# Mutating a minibinder against a Halobacteriales MarR regulator

The target is a MarR family transcriptional regulator from Halobacteriales.

Target sequence: MSANSKRSDWDSVESLDWMLSVDDRLLTYFGKHGPGLCPEAAGMLGLHVSFAEKRCETLCDHGFLRKCNTRYHLTDIGQQYLDTDE

Starting binder: SPLSEAQLRELIAKIAAQMKAQGLEPEETEIFAEHMIEDKFSKLGFSPEAIEEIIEGAQPYIEETIAELRAQ

Every structure and every effect on binding described here is a computational prediction, not a measurement.

## The contacts along target residues 46 to 54

The first candidate, Q22→N/H35→F, produces looser predicted binding than the starting binder, which remains the template, the design each candidate is built on and compared with. On binder helix 1, N22 keeps the glutamine's contacts with target R25, L47 and H48. On helix 2, F35 still rests against target S50, F51 and K54, but cannot make the histidine's hydrogen bonds to S50 and the F51 backbone. Either that loss or the shorter reach at position 22 could be responsible.

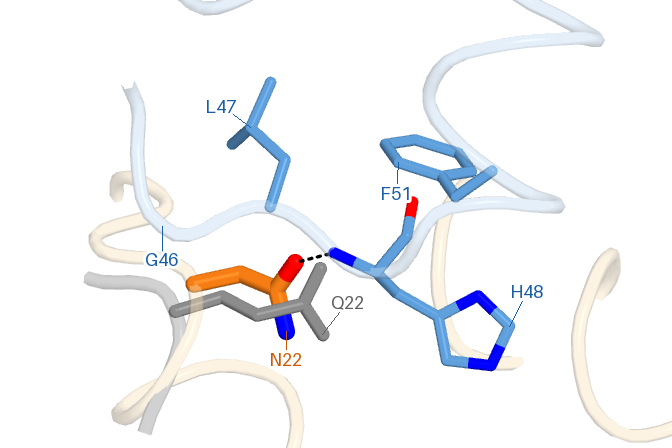
Q22→N beside target G46, L47, H48 and F51, with the old side chain gray, the new one orange and target residues blue. Here and below, any dashes link polar atoms that lie close in one sampled model; the discussion ignores those that don't recur across predictions.

In the A21→H/F32→W/H35→Y/D39→N variant, the binder's modelled hold is far weaker. The template sets both F32 and H35 against target F51, while its A21 and D39 only graze the target. Larger rings may crowd that patch, but the candidate has no reliable bound structure in which to check.

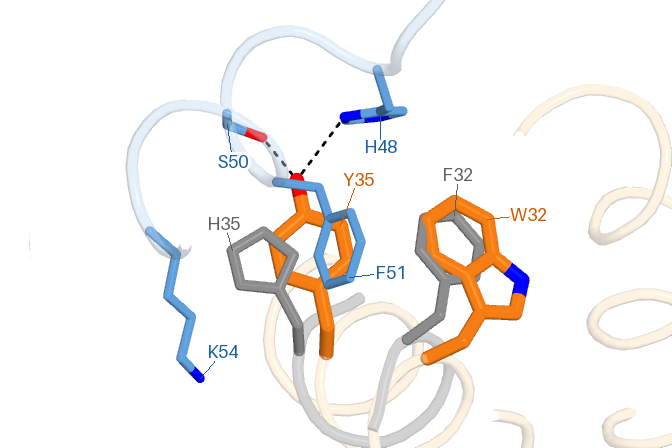
H35→Y and F32→W near target H48, S50, F51 and K54.

## The binder's loop and its flanking helices

A21→Q/L24→V/E25→K/E28→K leaves the predicted hold far looser than the template's, with no convincing placement on the target. Binder L24 normally reaches from the loop to target V22 and F51, and binder E28 hydrogen-bonds to target S21. Shortening the first and reversing the charge of the second could each plausibly do harm.

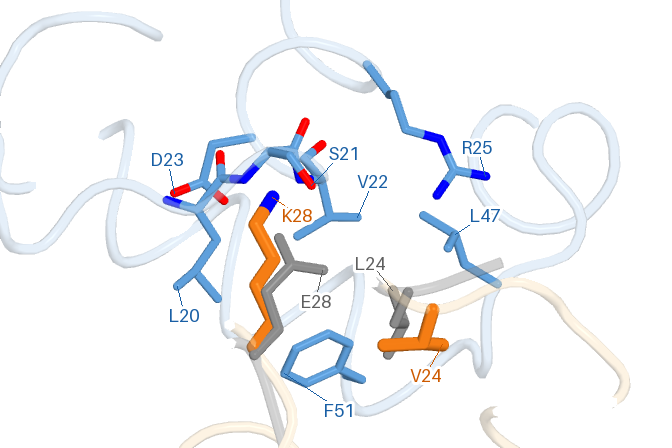
E28→K and L24→V, overlaid on the template's pose, near target L20, S21, V22 and F51.

Q22→M/E28→K/F32→H/D39→R is predicted to impair binding severely. Methionine lacks the amide with which binder Q22 bonds to the backbone of target H48, and histidine offers target F51 a smaller, more polar ring. The acid facing target S21 also goes. No dependable complex emerges, and I cannot apportion the blame.

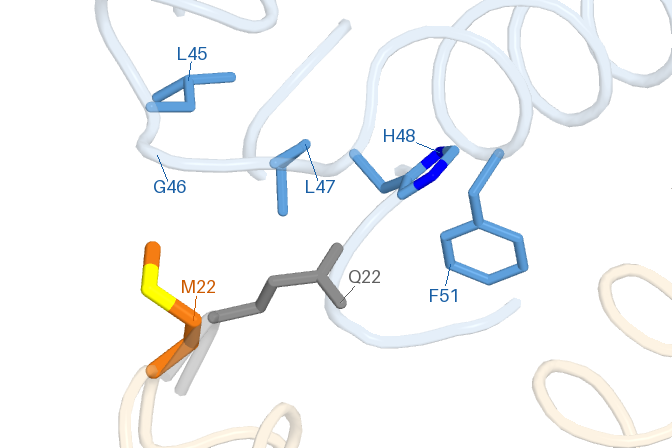
Q22→M, overlaid on the template's pose, beside target G46, L47, H48 and F51.

Compared with the template, E28→L/I31→E produces much looser computed binding. Both original side chains lie against target L20, and these mutations swap the places of acid and hydrocarbon along helix 2. The new contacts are uncertain, but a leucine side chain cannot replace the glutamate's hydrogen bonds to target S21.

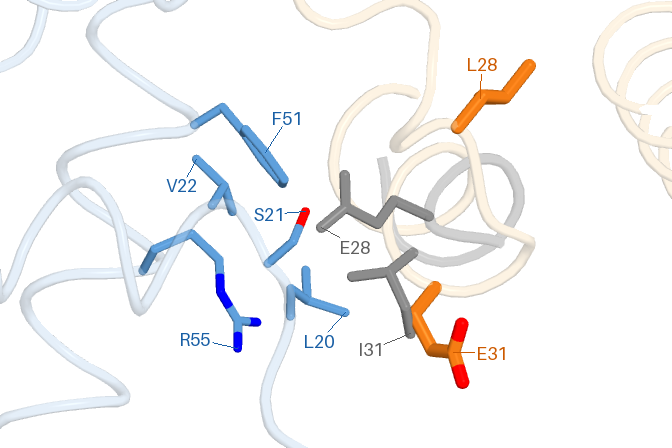
E28→L and I31→E on the template's pose, with target L20, S21, V22, F51 and R55.

With F32→M/D39→A, the expected hold is far weaker, and the binder finds no well-defined position. Since binder D39 only brushes target S50, I suspect the loss of the F32 ring against target F51, where a flexible methionine may be a poor substitute. The alanine could still contribute.

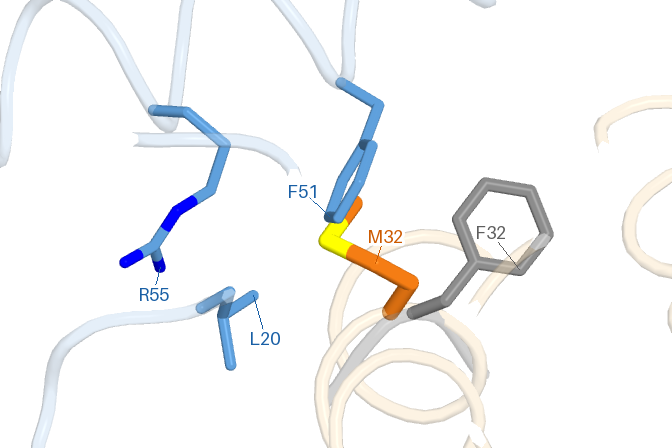
F32→M on the template's pose, with target L20, F51 and R55.

E28→S/I31→Y/H35→Q/D39→H leaves the predicted hold about as it was, but the binder sits differently. Its S28 and Y31 now meet target F51, where their predecessors touched L20. Binder Q35 moves over to target L20 and bonds to the backbone of S21 and V22. Binder H39 lies along target M19, L20 and S21 and hydrogen-bonds to S21, D24 and Y81. These gains seem only to offset the losses, and the template stays.

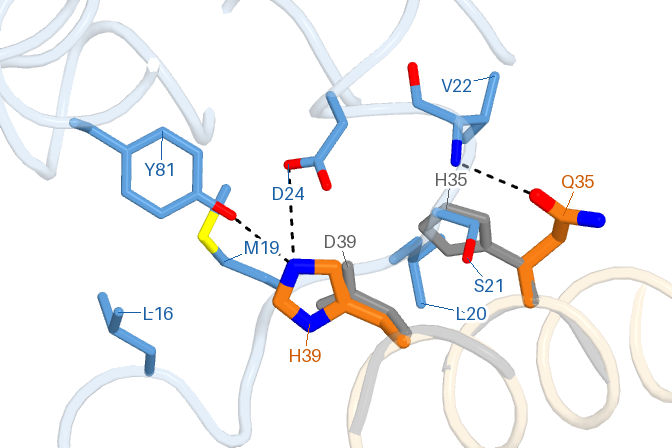
H35→Q and D39→H, with the old binder overlaid on the candidate's pose, near target M19, L20, S21, V22, D24 and Y81.

E25→L/E28→L/F32→P/H35→Q is expected to impair binding greatly, and yields no trustworthy arrangement. It removes the acid bonded to target S21 and replaces both rings that helix 2 lays against target F51. Proline, lacking a backbone NH, may also distort that helix.

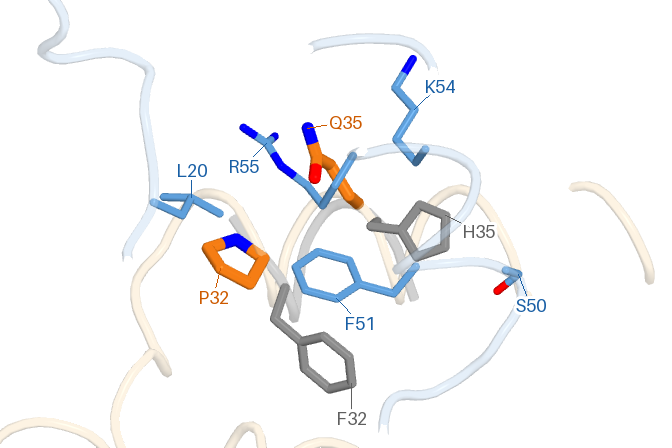
H35→Q and F32→P on the template's pose, near target L20, S50, F51 and K54.

Q22→H/E25→D/E28→K/F32→G produces far looser modelled binding than the template. Glycine leaves no side chain to cover target F51, lysine replaces the hydrogen-bond acceptor facing target S21, and histidine brings a different shape to target L47 and H48. Without a settled geometry, all remain suspects.

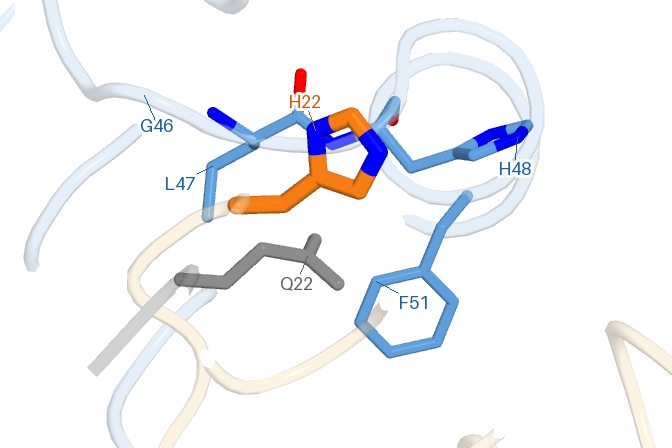
Q22→H on the template's pose, beside target G46, L47, H48 and F51.

## The polar contacts at target S21 and H48

In the E28→L variant, the predicted hold is far weaker and the binder cannot be placed with confidence. Here the effect belongs to a single mutation. Leucine could in principle still touch target L20, so I infer that the glutamate's hydrogen bonds to the side chain and backbone of target S21 are what this pose depends on.

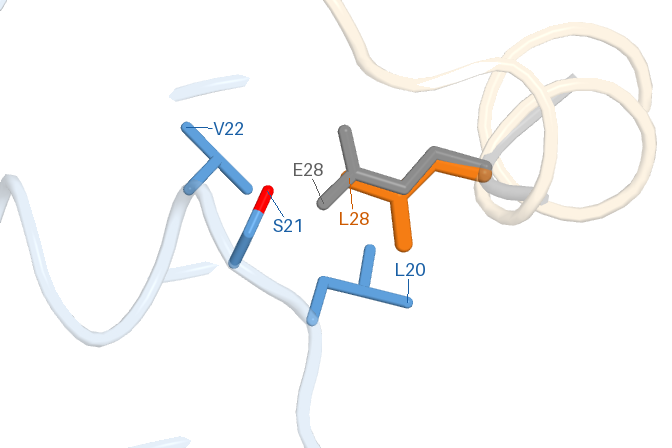
E28→L on the template's pose, facing target L20, S21 and V22.

Q18→R/A21→S/Q22→T/M36→N leaves the computed hold much looser than the template's. Binder Q22 and M36 normally press against target H48, with binder Q18 at the fringe. Threonine may be too short to reach that backbone and asparagine too polar to replace methionine, though the modelled complex is too uncertain to confirm either.

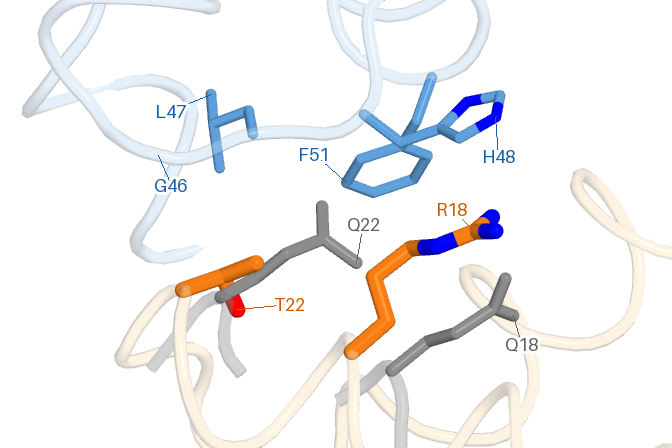
Q22→T and Q18→R near target G46, L47, H48 and F51.

By prediction, Q22→E/D39→F impairs binding badly, leaving no clear docking mode. Glutamate has glutamine's shape, but its charged side chain cannot donate a hydrogen bond, which may cost the link to the backbone of target H48. A bulky phenylalanine near target S50 is another possible cause.

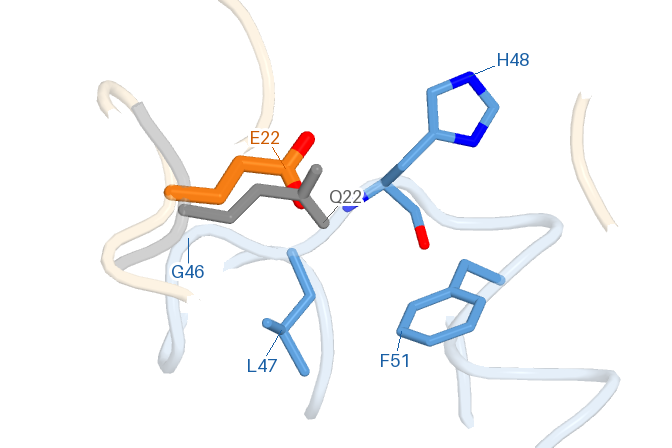
Q22→E on the template's pose, beside target G46, L47, H48 and F51.

A21→G/Q22→N/E28→D/F32→I produces far looser predicted binding than the template. The side chains facing target H48 and S21 both shorten, the ring that position 32 offers target F51 disappears, and glycine may loosen helix 1. No credible complex is available to distinguish these effects.

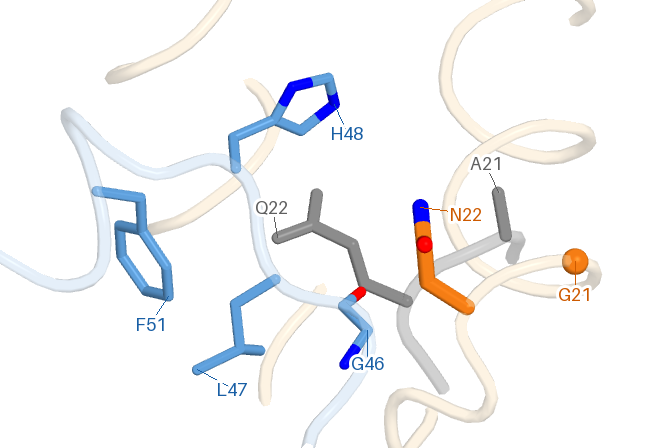
Q22→N and A21→G near target G46, L47, H48 and F51.

With E28→D alone, the binder's modelled hold is stronger. The glutamate touches target L20 and bonds to the side chain and backbone of S21; the aspartate instead nestles against target S21 and bonds to the backbone of both S21 and V22. The shorter acid seems better placed to accept hydrogen bonds from the amides exposed at the start of this target helix. Binder E25 also settles against target S21, while binder H35 loses touch with target K54. The previous candidate's loss therefore probably involves its other mutations. D28 joins the template.

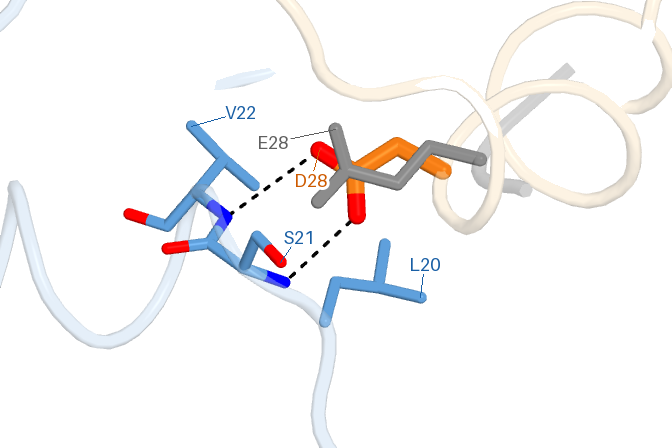
E28→D facing target L20, S21 and V22.

## Helix 2 and the edges of the interface

A21→Q/I31→E leaves the predicted hold tighter than that of the D28 template. Binder Q21 only skims target G46, and binder E31 lies against target L20, both like their predecessors. Binder D28 gains packing against target V22, but otherwise the contacts explain little. Both mutations appeared in earlier, poorly faring candidates that had also lost the acid at position 28. This time both are carried forward.

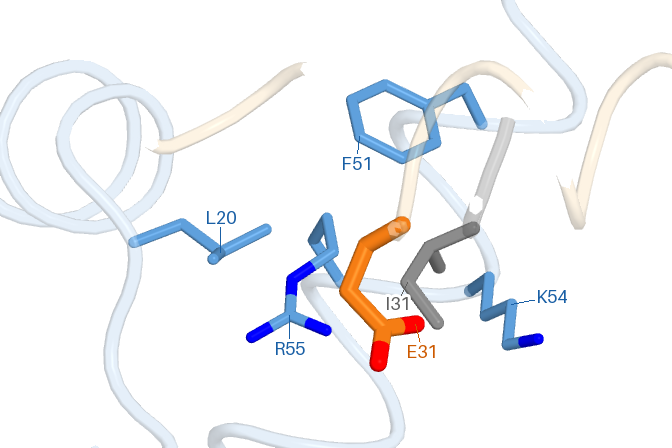
I31→E among target L20, F51, K54 and R55.

A16→R/G23→Y/H35→F/E52→K is predicted to improve binding over that template, and all four mutations are kept. Binder F35 gives up the histidine's hydrogen bonds but lies against target H48 as well as S50 and F51, a patch that may suit a nonpolar ring. Binder Y23 keeps the glycine's backbone hydrogen bond to target R25, and binder R16 and K52 make no lasting target contact. F35 cannot take the credit alone, particularly as it also appears in the first candidate, which fares worse in a different background.

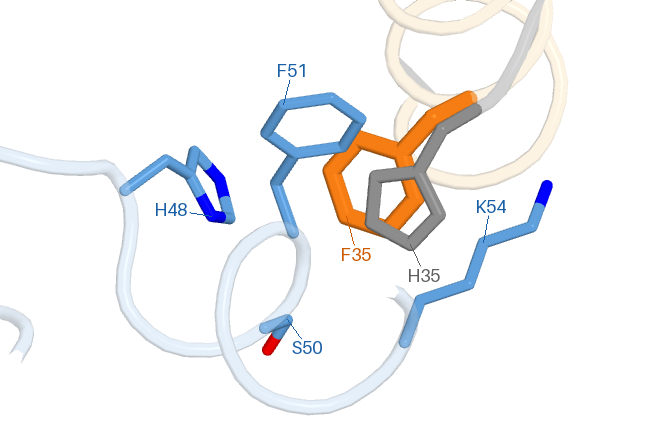
H35→F beside target H48, S50, F51 and K54.

## The whole interface

This last candidate is the best overall, with far better predicted binding than the start. It carries A16→R/A21→Q/G23→Y/E28→D/I31→E/H35→F/E52→K.

Final binder: SPLSEAQLRELIAKIRAQMKQQYLEPEDTEEFAEFMIEDKFSKLGFSPEAIKEIIEGAQPYIEETIAELRAQ

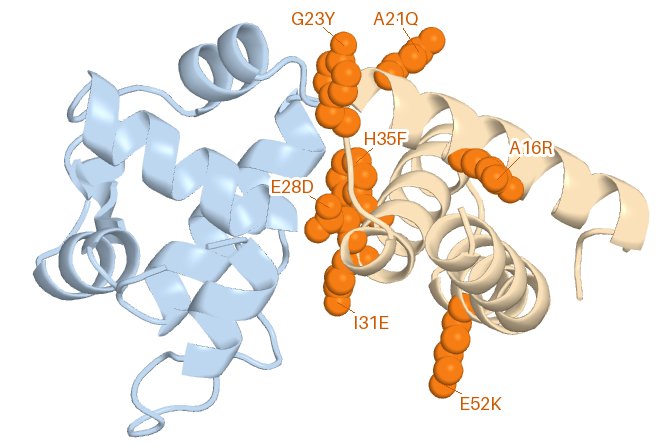
The final complex, with the target pale blue, the binder pale orange and side chains that differ from the start as orange spheres.

The predictions favor a short acid at binder position 28, bonded to the backbone of target S21 and V22. This is the firmest lesson, because aspartate and leucine were each tried alone. In the final model, other acids surround it: binder E27 hydrogen-bonds to target S21 and forms a salt bridge with target R7, while binder E31 touches target L20 and pairs with target K54.

The remaining preferences are inferred from combined mutations. They point to glutamine at binder position 22 against target L47 and H48, with the binder backbone at 22 and 23 available to target R25. They also favor nonpolar cover from the binder: L24 on target V22 and F51, F32 on target F51, M36 on target H48 and, in the final background, F35 across target H48, S50 and F51. To keep this pose, the predictions argue against a hydrophobic or positive residue at position 28 and, less conclusively, against replacing binder Q22 or F32.